# Designing a minibinder against osmotically-inducible protein Y

The target is osmotically-inducible protein Y from a Betaproteobacteria bacterium.

Target sequence: MTKTGDMVADSAITAKVKTAMLADSDVKGLQINVETVNGVVTLTGSVDNKSHIDKAMSLTKGIEGVKSVENKLTAKAG

Starting binder: SLPPLSEAEQRRMLRLIDRALDAIQARPRPSAAARRLIAINAAALGSGDFPEAVSRPISIDELERLVREIEND

Predicted complex (target, then binder):
């Protein structure tokens, strides 16, 4: 019942986030790494521009069970 | 109907899904197998029982075969 160390819940969030990104026409094909710990999702990687970062953040925040999103994405070209 | 997945089965299923999604992301164009997995997962997206909802259209054994097809394309 504890949220700390609940690998099934965190793994499900990761799978949901990755699925949403691969299903989205704007962000599919971007090399975004997704990791979830205790409901906190961390996005890392380099993407083409800030609008892609904004979209990835928005998709991730919309996933059930996500408590917060840490944005560690960088844009290669503004 | 299928019985509920054990916690161990849910973990195995999620590891299989994660492997497949990483392999799909690494490719410029999804295969037919990749499109099927994305569609299955997208239909289950938002479910409180995501691992079990994904398994209802296919078995864990069928999922494993699908993942191997994705990895081997």
């Amino acid at each position: 019942m504890t949220k700390t160390g609940d690998m099934v819940a965190d793994s499900a969030i990761t799978a949901k986030v990755k699925t949403a990104m691969l299903a989205d026409s704007d962000v599919k094909g971007l090399q975004i790494n997704v990791e979830t710990v205790n409901g906190v999702v961390t996005l890392t990687g380099s993407v083409d521009n800030k609008s892609h970062i904004d979209k990835a953040m928005s998709l991730t925040k919309g996933i059930e069970g996500v408590k917060s999103v840490e944005n560690k994405l960088t844009a290669k070209a503004g | 109907s299928l019985p509920p997945l054990s916690e161990a089965e849910q973990r195995r299923m999620l590891r299989l899904i994660d492997r497949a999604l990483d392999a799909i992301q690494a490719r410029p164009r999804p295969s037919a197998a990749a499109r099927r997995l994305i569609a299955i997962n997208a239909a289950a997206l938002g479910s409180g029982d995501f691992p079990e909802a994904v398994s209802r259209p296919i078995s864990i054994d069928e999922l494993e075969r699908l993942v191997r097809e994705i990895e081997n394309d």

All structures and binding effects here are computed predictions, not measurements.

## 1. What does p.Gln10Arg/p.Gln25Ala/p.Gly46Pro do?

In helix 1, the binder's Gln25 hydrogen-bonds with the target's Leu30–Ile32 loop. Gln10 grazes target Val8, and loop residue Gly46 grazes target Glu64.

Prediction: The variant badly underperforms the starting design, our initial template, in silico and cannot be placed reliably. Alanine lacks glutamine's hydrogen-bonding amide, though proline's rigidity could also be responsible.

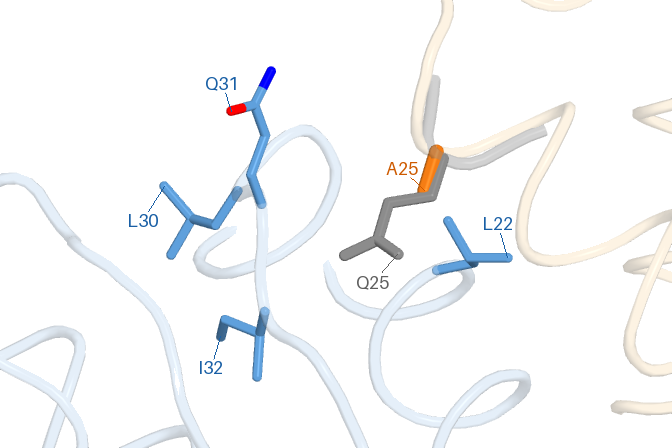
p.Gln25Ala near target Leu22 and Leu30–Ile32, with the old side chain gray, the new one orange and target residues blue. Here and below, any dashes link polar atoms that lie close in one sampled model; the text counts only contacts that most of the models share.

## 2. How does p.Leu14Val/p.Ile17Leu/p.Asp18Glu/p.Asn41Trp fare?

Binder Leu14 rests against target Val8, Ser11 and Ala12. Ile17 brushes the target's Ala15, Asp18 salt-bridges its Lys18, and Asn41, in helix 2, hydrogen-bonds to its Thr19.

Prediction: The modelled interface deteriorates sharply, leaving no dependable pose. Valine may be too short or tryptophan too bulky, but the effects cannot be separated.

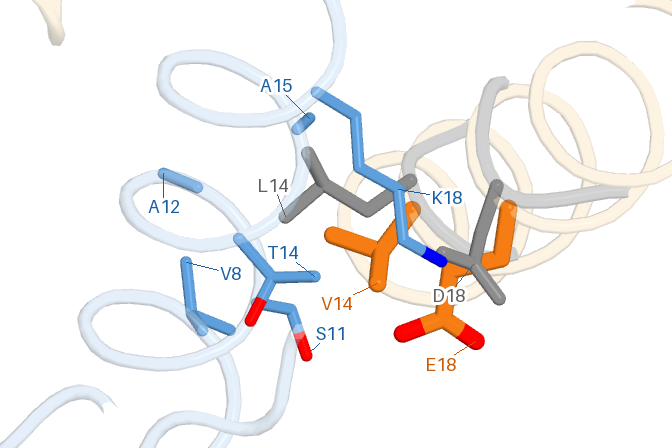
p.Leu14Val and p.Asp18Glu overlaid on the earlier pose, near target Val8, Ser11, Ala12 and Lys18.

## 3. What happens with p.Gly48Ser?

Gly48, in a binder loop, only skims target Glu64.

Prediction: The change is predicted to be beneficial and enters the template. Serine touches Glu64 just as lightly, so contacts don't explain the gain.

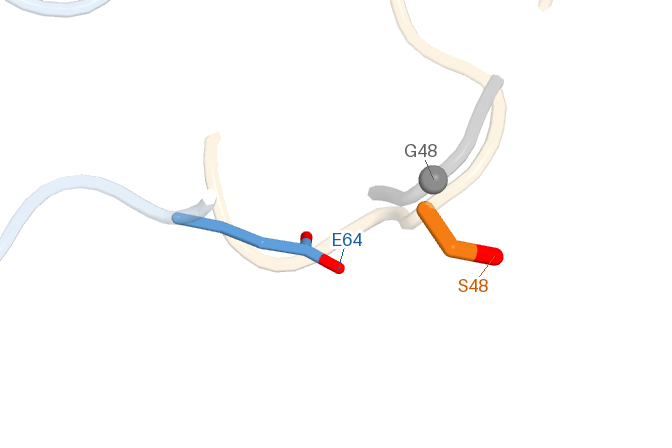
p.Gly48Ser beside target Glu64.

## 4. What is the effect of p.Leu14Ile?

Binder Leu14 covers Val8, Ser11 and Ala12 on a target helix.

Prediction: This variant is predicted to bind far worse, with no trustworthy placement. Isoleucine, like valine, branches next to the backbone, a shape that may fit this patch poorly.

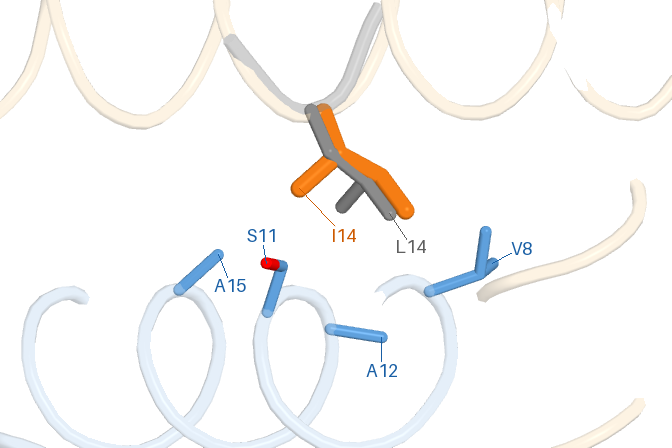
p.Leu14Ile near target Val8, Ser11, Ala12 and Ala15.

## 5. And p.Ile38Met?

Ile38, in binder helix 2, leans on target Leu22 and Ala23.

Prediction: The change is predicted to be strongly deleterious, and the binding geometry becomes uncertain. Long, flexible methionine may be a poor substitute for compact isoleucine here.

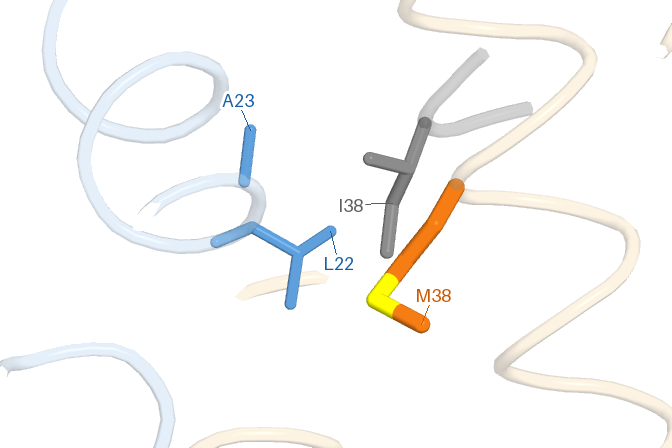
p.Ile38Met near target Leu22 and Ala23.

## 6. Where does p.Asn41Leu lead?

Binder Asn41 lies against target Thr19 and hydrogen-bonds to it.

Prediction: The modelled interface improves, making this the template. Leucine gives up the hydrogen bond but still touches Thr19, perhaps favoring its methyl group. Binder Ile38 loses contact with target Leu22.

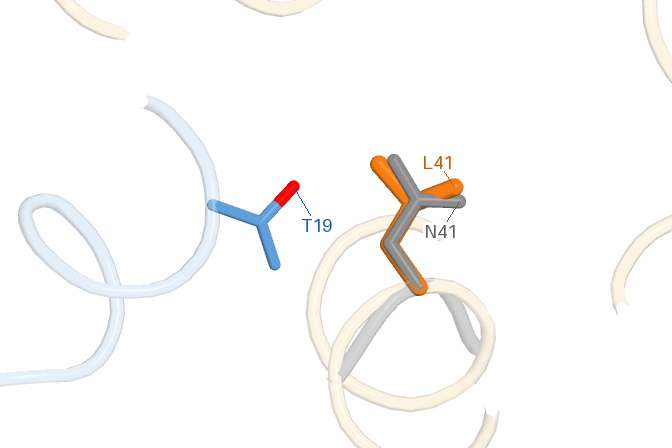
p.Asn41Leu beside target Thr19.

## 7. How does p.Pro3Glu/p.Asp18Leu/p.Pro57Asn compare?

Binder Asp18 forms a salt bridge with target Lys18. Neither proline touches the target consistently.

Prediction: The variant outperforms the template in silico and replaces it. Leu18 trades the bridge for packing against target Thr14 and Ala15, while binder Ser48 gains a backbone hydrogen bond to target Glu64. Covering those small residues plausibly helps, though Glu3 and Asn57 could contribute indirectly.

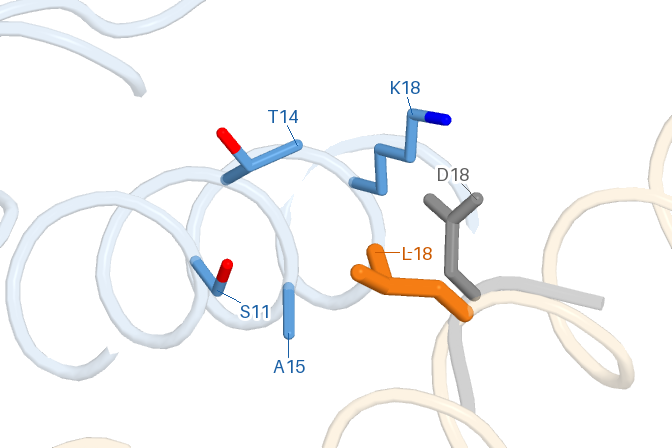
p.Asp18Leu near target Ser11, Thr14, Ala15 and Lys18.

## 8. What about p.Arg29Ser?

Arg29 sits in a binder loop without lasting target contact.

Prediction: The change is predicted to be neutral and is not kept. Serine also stays clear of the target, which probably explains the indifference.

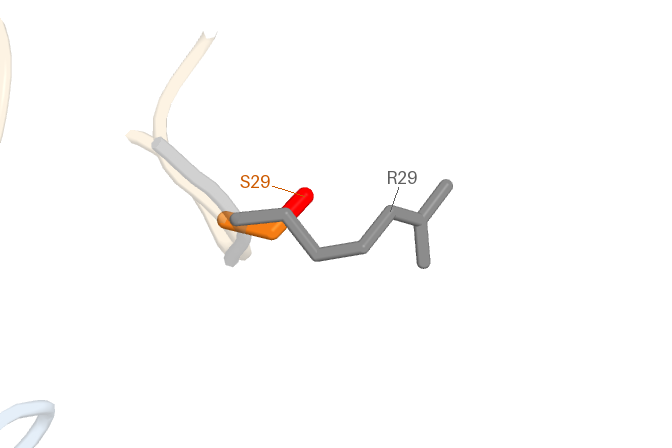
p.Arg29Ser, with no target residue close enough to draw.

## 9. What does p.Leu21Ile do?

Leu21, in binder helix 1, nestles among target Ala15, Lys18 and Leu22.

Prediction: The variant is predicted to bind worse. The pose shifts, carrying Ile21 to target Val8, Ser11 and Ala12, and hydrogen bonds to target Ile32 and Glu64 disappear. Leucine's shape apparently helps hold the helix in register.

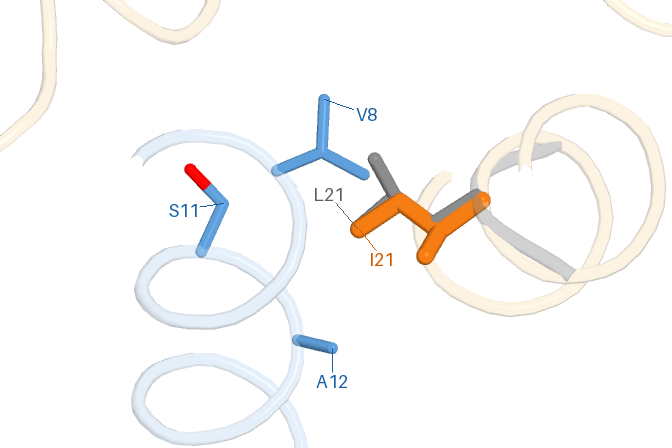
p.Leu21Ile near target Val8, Ser11 and Ala12, with the old binder overlaid on the new pose.

## 10. How does p.Gln10Phe/p.Leu14Arg/p.Leu18Tyr/p.Gln25Tyr fare?

Binder Gln10 and Leu14 both contact target Val8. Leu18 covers the target's Thr14 and Ala15, and Gln25 hydrogen-bonds with its Gln31 and Ile32.

Prediction: Deterioration of the modelled interface is severe. Tyr18 hydrogen-bonds to target Ser11's backbone, but Phe10 and Arg14 only brush Val8, and Tyr25 leaves the loop for target Leu22. Binder Asp22 also loses its salt bridge to target Lys18. Together, these losses probably outweigh the gains.

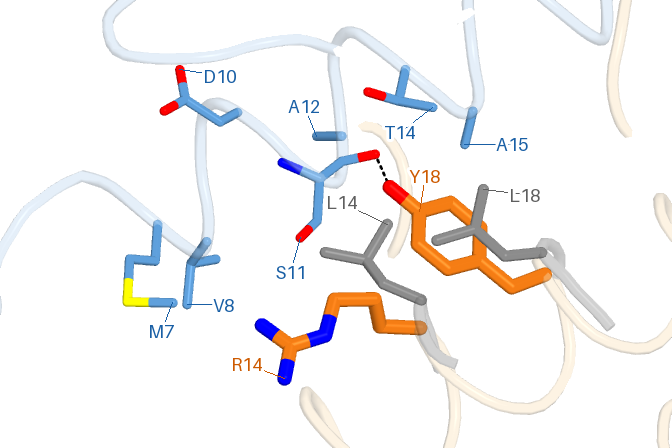
p.Leu18Tyr and p.Leu14Arg near target Val8, Ser11, Thr14 and Ala15.

## 11. What happens with p.Glu7Asn/p.Leu18Arg/p.Gln25Glu?

Binder Glu7 grazes target Thr4 and Val8, Leu18 meets the target's Thr14 and Ala15, and Gln25 holds its loop.

Prediction: The variant underperforms heavily in silico. Asn7 loses contact, Arg18 puts positive charge beside target Lys18, and Glu25 swaps the loop bonds for a salt bridge to that lysine. Repulsion and the released loop are both plausible causes.

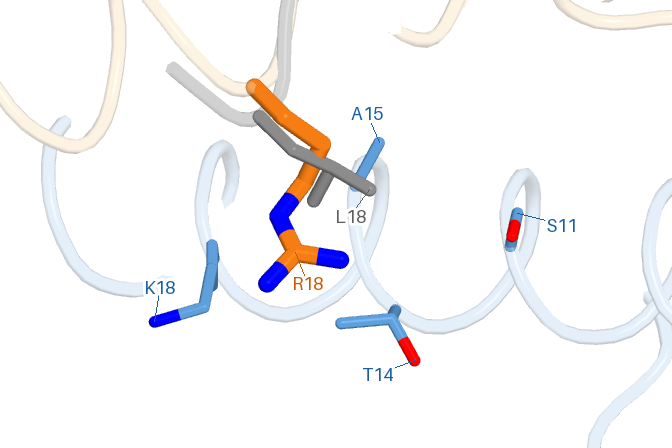
p.Leu18Arg near target Ser11, Thr14, Ala15 and Lys18.

## 12. Where does p.Glu7Gln/p.Leu41Ala/p.Ala42Met/p.Leu45Ile lead?

In binder helix 2, Leu41 touches target Thr19, Ala42 skims it, and Leu45 spans target Lys16, Thr19 and Ala20. Glu7 is peripheral.

Prediction: The variant is predicted to bind better and becomes the template. Ala41 keeps touching Thr19, Met42 covers target Thr19 and Ala23, and Ile45 adds target Ile63. Binder Phe50 gains target Ala12, while Gln7 makes no stable contact. Broader nonpolar packing may explain the gain, though no change is isolated.

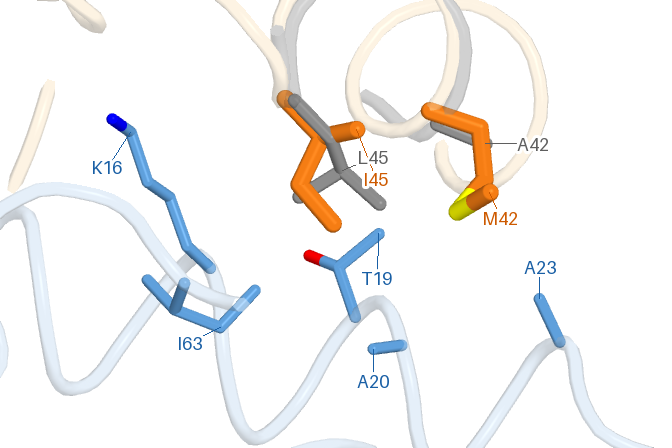
p.Leu45Ile and p.Ala42Met near target Lys16, Thr19, Ala20, Ala23 and Ile63.

## 13. What is the effect of p.Met42Ala/p.Ile45Thr/p.Phe50Trp?

Binder Met42 and Ile45 flank target Thr19. Phe50, in helix 3, rests on target Ala12, Ala15 and Lys16.

Prediction: The combination is predicted to be highly deleterious. The binder docks differently, with Ala42 grazing target Met7, Thr45 meeting target Ser11 and Thr14, and Trp50 against target Lys18. Shrinking the helix 2 side chains while enlarging the ring probably spoils the fit.

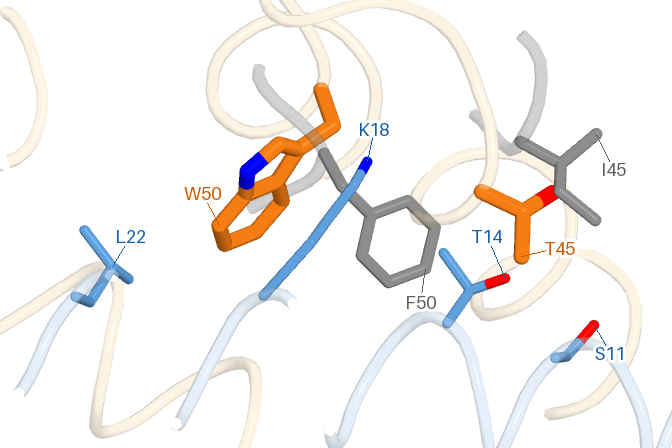
p.Ile45Thr and p.Phe50Trp near target Ser11, Thr14, Lys18 and Leu22, with the old binder overlaid on the new pose.

## 14. And p.Ser48Met?

Binder Ser48 lightly touches target Glu64.

Prediction: This variant underperforms in silico. The pose shifts, and Met48 settles against target Gln31, Ile32 and Asn33. A long nonpolar side chain may suit the surroundings of Glu64 less than a small polar one.

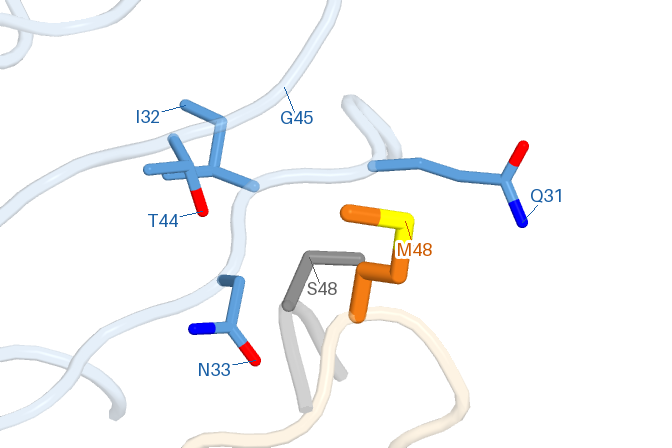
p.Ser48Met near target Gln31, Ile32 and Asn33, with the old binder overlaid on the new pose.

## 15. What does p.Asp22Asn do?

Asp22, in binder helix 1, salt-bridges target Lys18.

Prediction: The modelled interface deteriorates. Binder Asn22 and Gln25 both hydrogen-bond to the lysine, but neutral partners apparently cannot replace the negative charge.

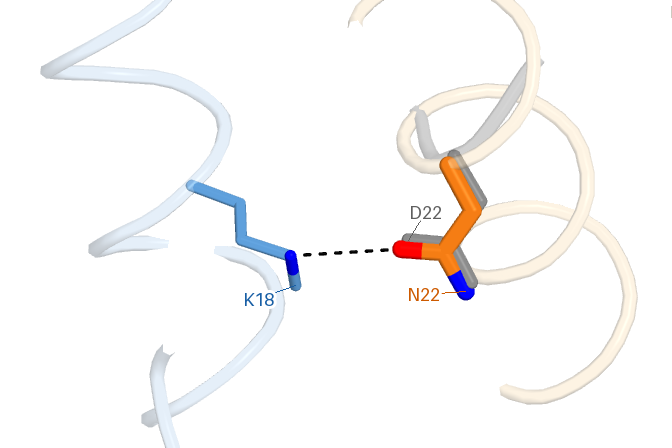
p.Asp22Asn beside target Lys18.

## 16. How does p.Ala41Leu fare?

Binder Ala41 sits against target Thr19.

Prediction: The variant is predicted to bind much worse. It adopts another pose, with Leu41 on target Ala15. Leucine helped in variant 6, alongside Ala42 and Leu45, so the current Met42 and Ile45 may leave it too little room.

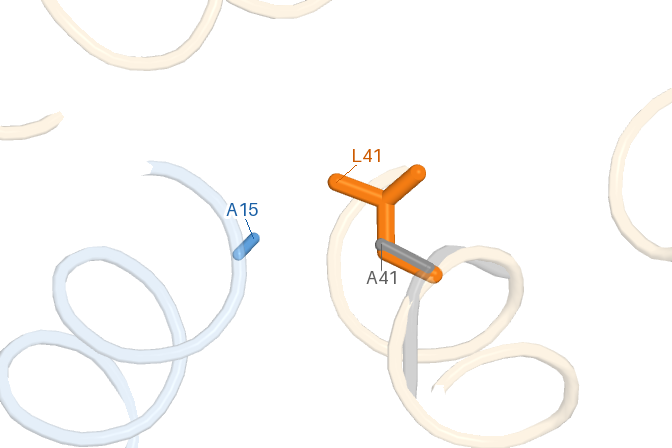
p.Ala41Leu near target Ala15, with the old binder overlaid on the new pose.

## 17. What about p.Ala41Asn?

The template still has Ala41 touching target Thr19.

Prediction: Asparagine is predicted to be neutral, so alanine stays. The hydrogen bond to Thr19 returns, but binder Ile45 loses contact with that residue, and the effects may cancel.

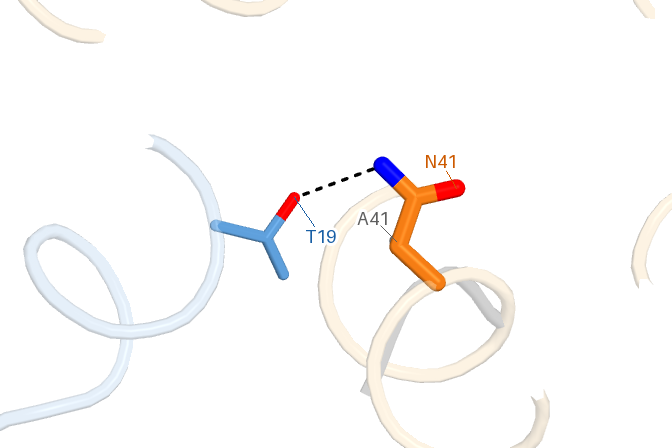
p.Ala41Asn beside target Thr19.

## 18. What happens with p.Leu18Phe/p.Ile24Phe/p.Pro51Leu?

Binder Leu18 covers target Thr14 and Ala15, and Ile24 meets target Leu22. Pro51 has no regular target contact.

Prediction: The variant underperforms in silico. Phe18 adds target Ser11, Phe24 keeps Leu22, and Leu51 brushes target Val8. However, binder Leu21 loses target Lys18, and Gln25 loses its loop hydrogen bonds. The rings may be too bulky for helix 1 to seat closely.

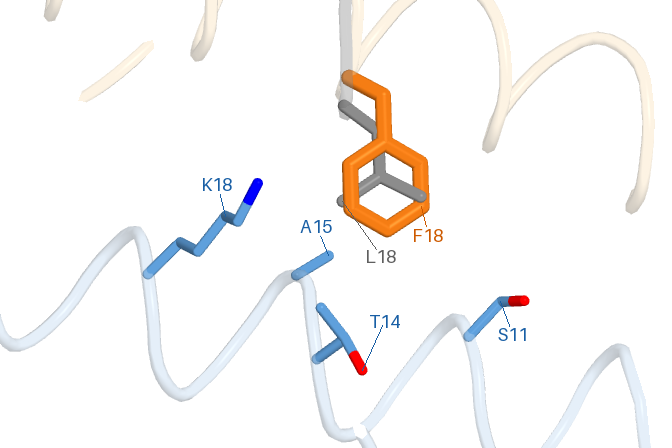
p.Leu18Phe near target Ser11, Thr14, Ala15 and Lys18.

## What does this target want from a binder?

Variant 12 is the best overall, with a confidently modelled interface, and is predicted to bind far better than the start. It carries p.Pro3Glu/p.Glu7Gln/p.Asp18Leu/p.Asn41Ala/p.Ala42Met/p.Leu45Ile/p.Gly48Ser/p.Pro57Asn.

Final binder: SLEPLSQAEQRRMLRLILRALDAIQARPRPSAAARRLIAIAMAAIGSSDFPEAVSRNISIDELERLVREIEND

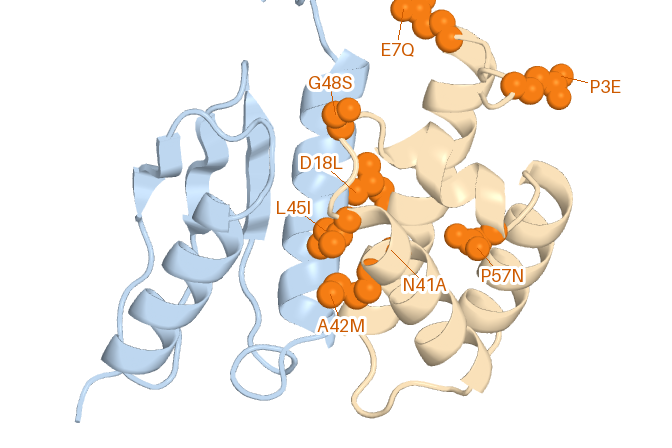
The final complex, with the target pale blue, the binder pale orange and side chains differing from the start as orange spheres.

The predictions favor closely fitted nonpolar side chains along the target helix from Val8 to Ala23. Binder helix 1 supplies Leu14, Leu18, Leu21 and Ile24, helix 2 supplies Ile38, Met42 and Ile45, and helix 3 adds Phe50. Beside Met42 and Ile45, position 41 accepts alanine or asparagine.

The favored polar contacts are a negative charge at binder position 22 for target Lys18, and Gln25 bonding with the target's Leu30–Ile32 loop, although Gln25 is never changed alone. In the binder's loop, Ser47 makes a backbone hydrogen bond to target Lys16, and small, polar serine does best at 48.

The predictions argue against isoleucine at binder positions 14 and 21, methionine at 38 and 48, and leucine at 41 once its neighbors are Met42 and Ile45. More tentatively, since the evidence comes from combined changes, they disfavor arginine or aromatic rings at 18.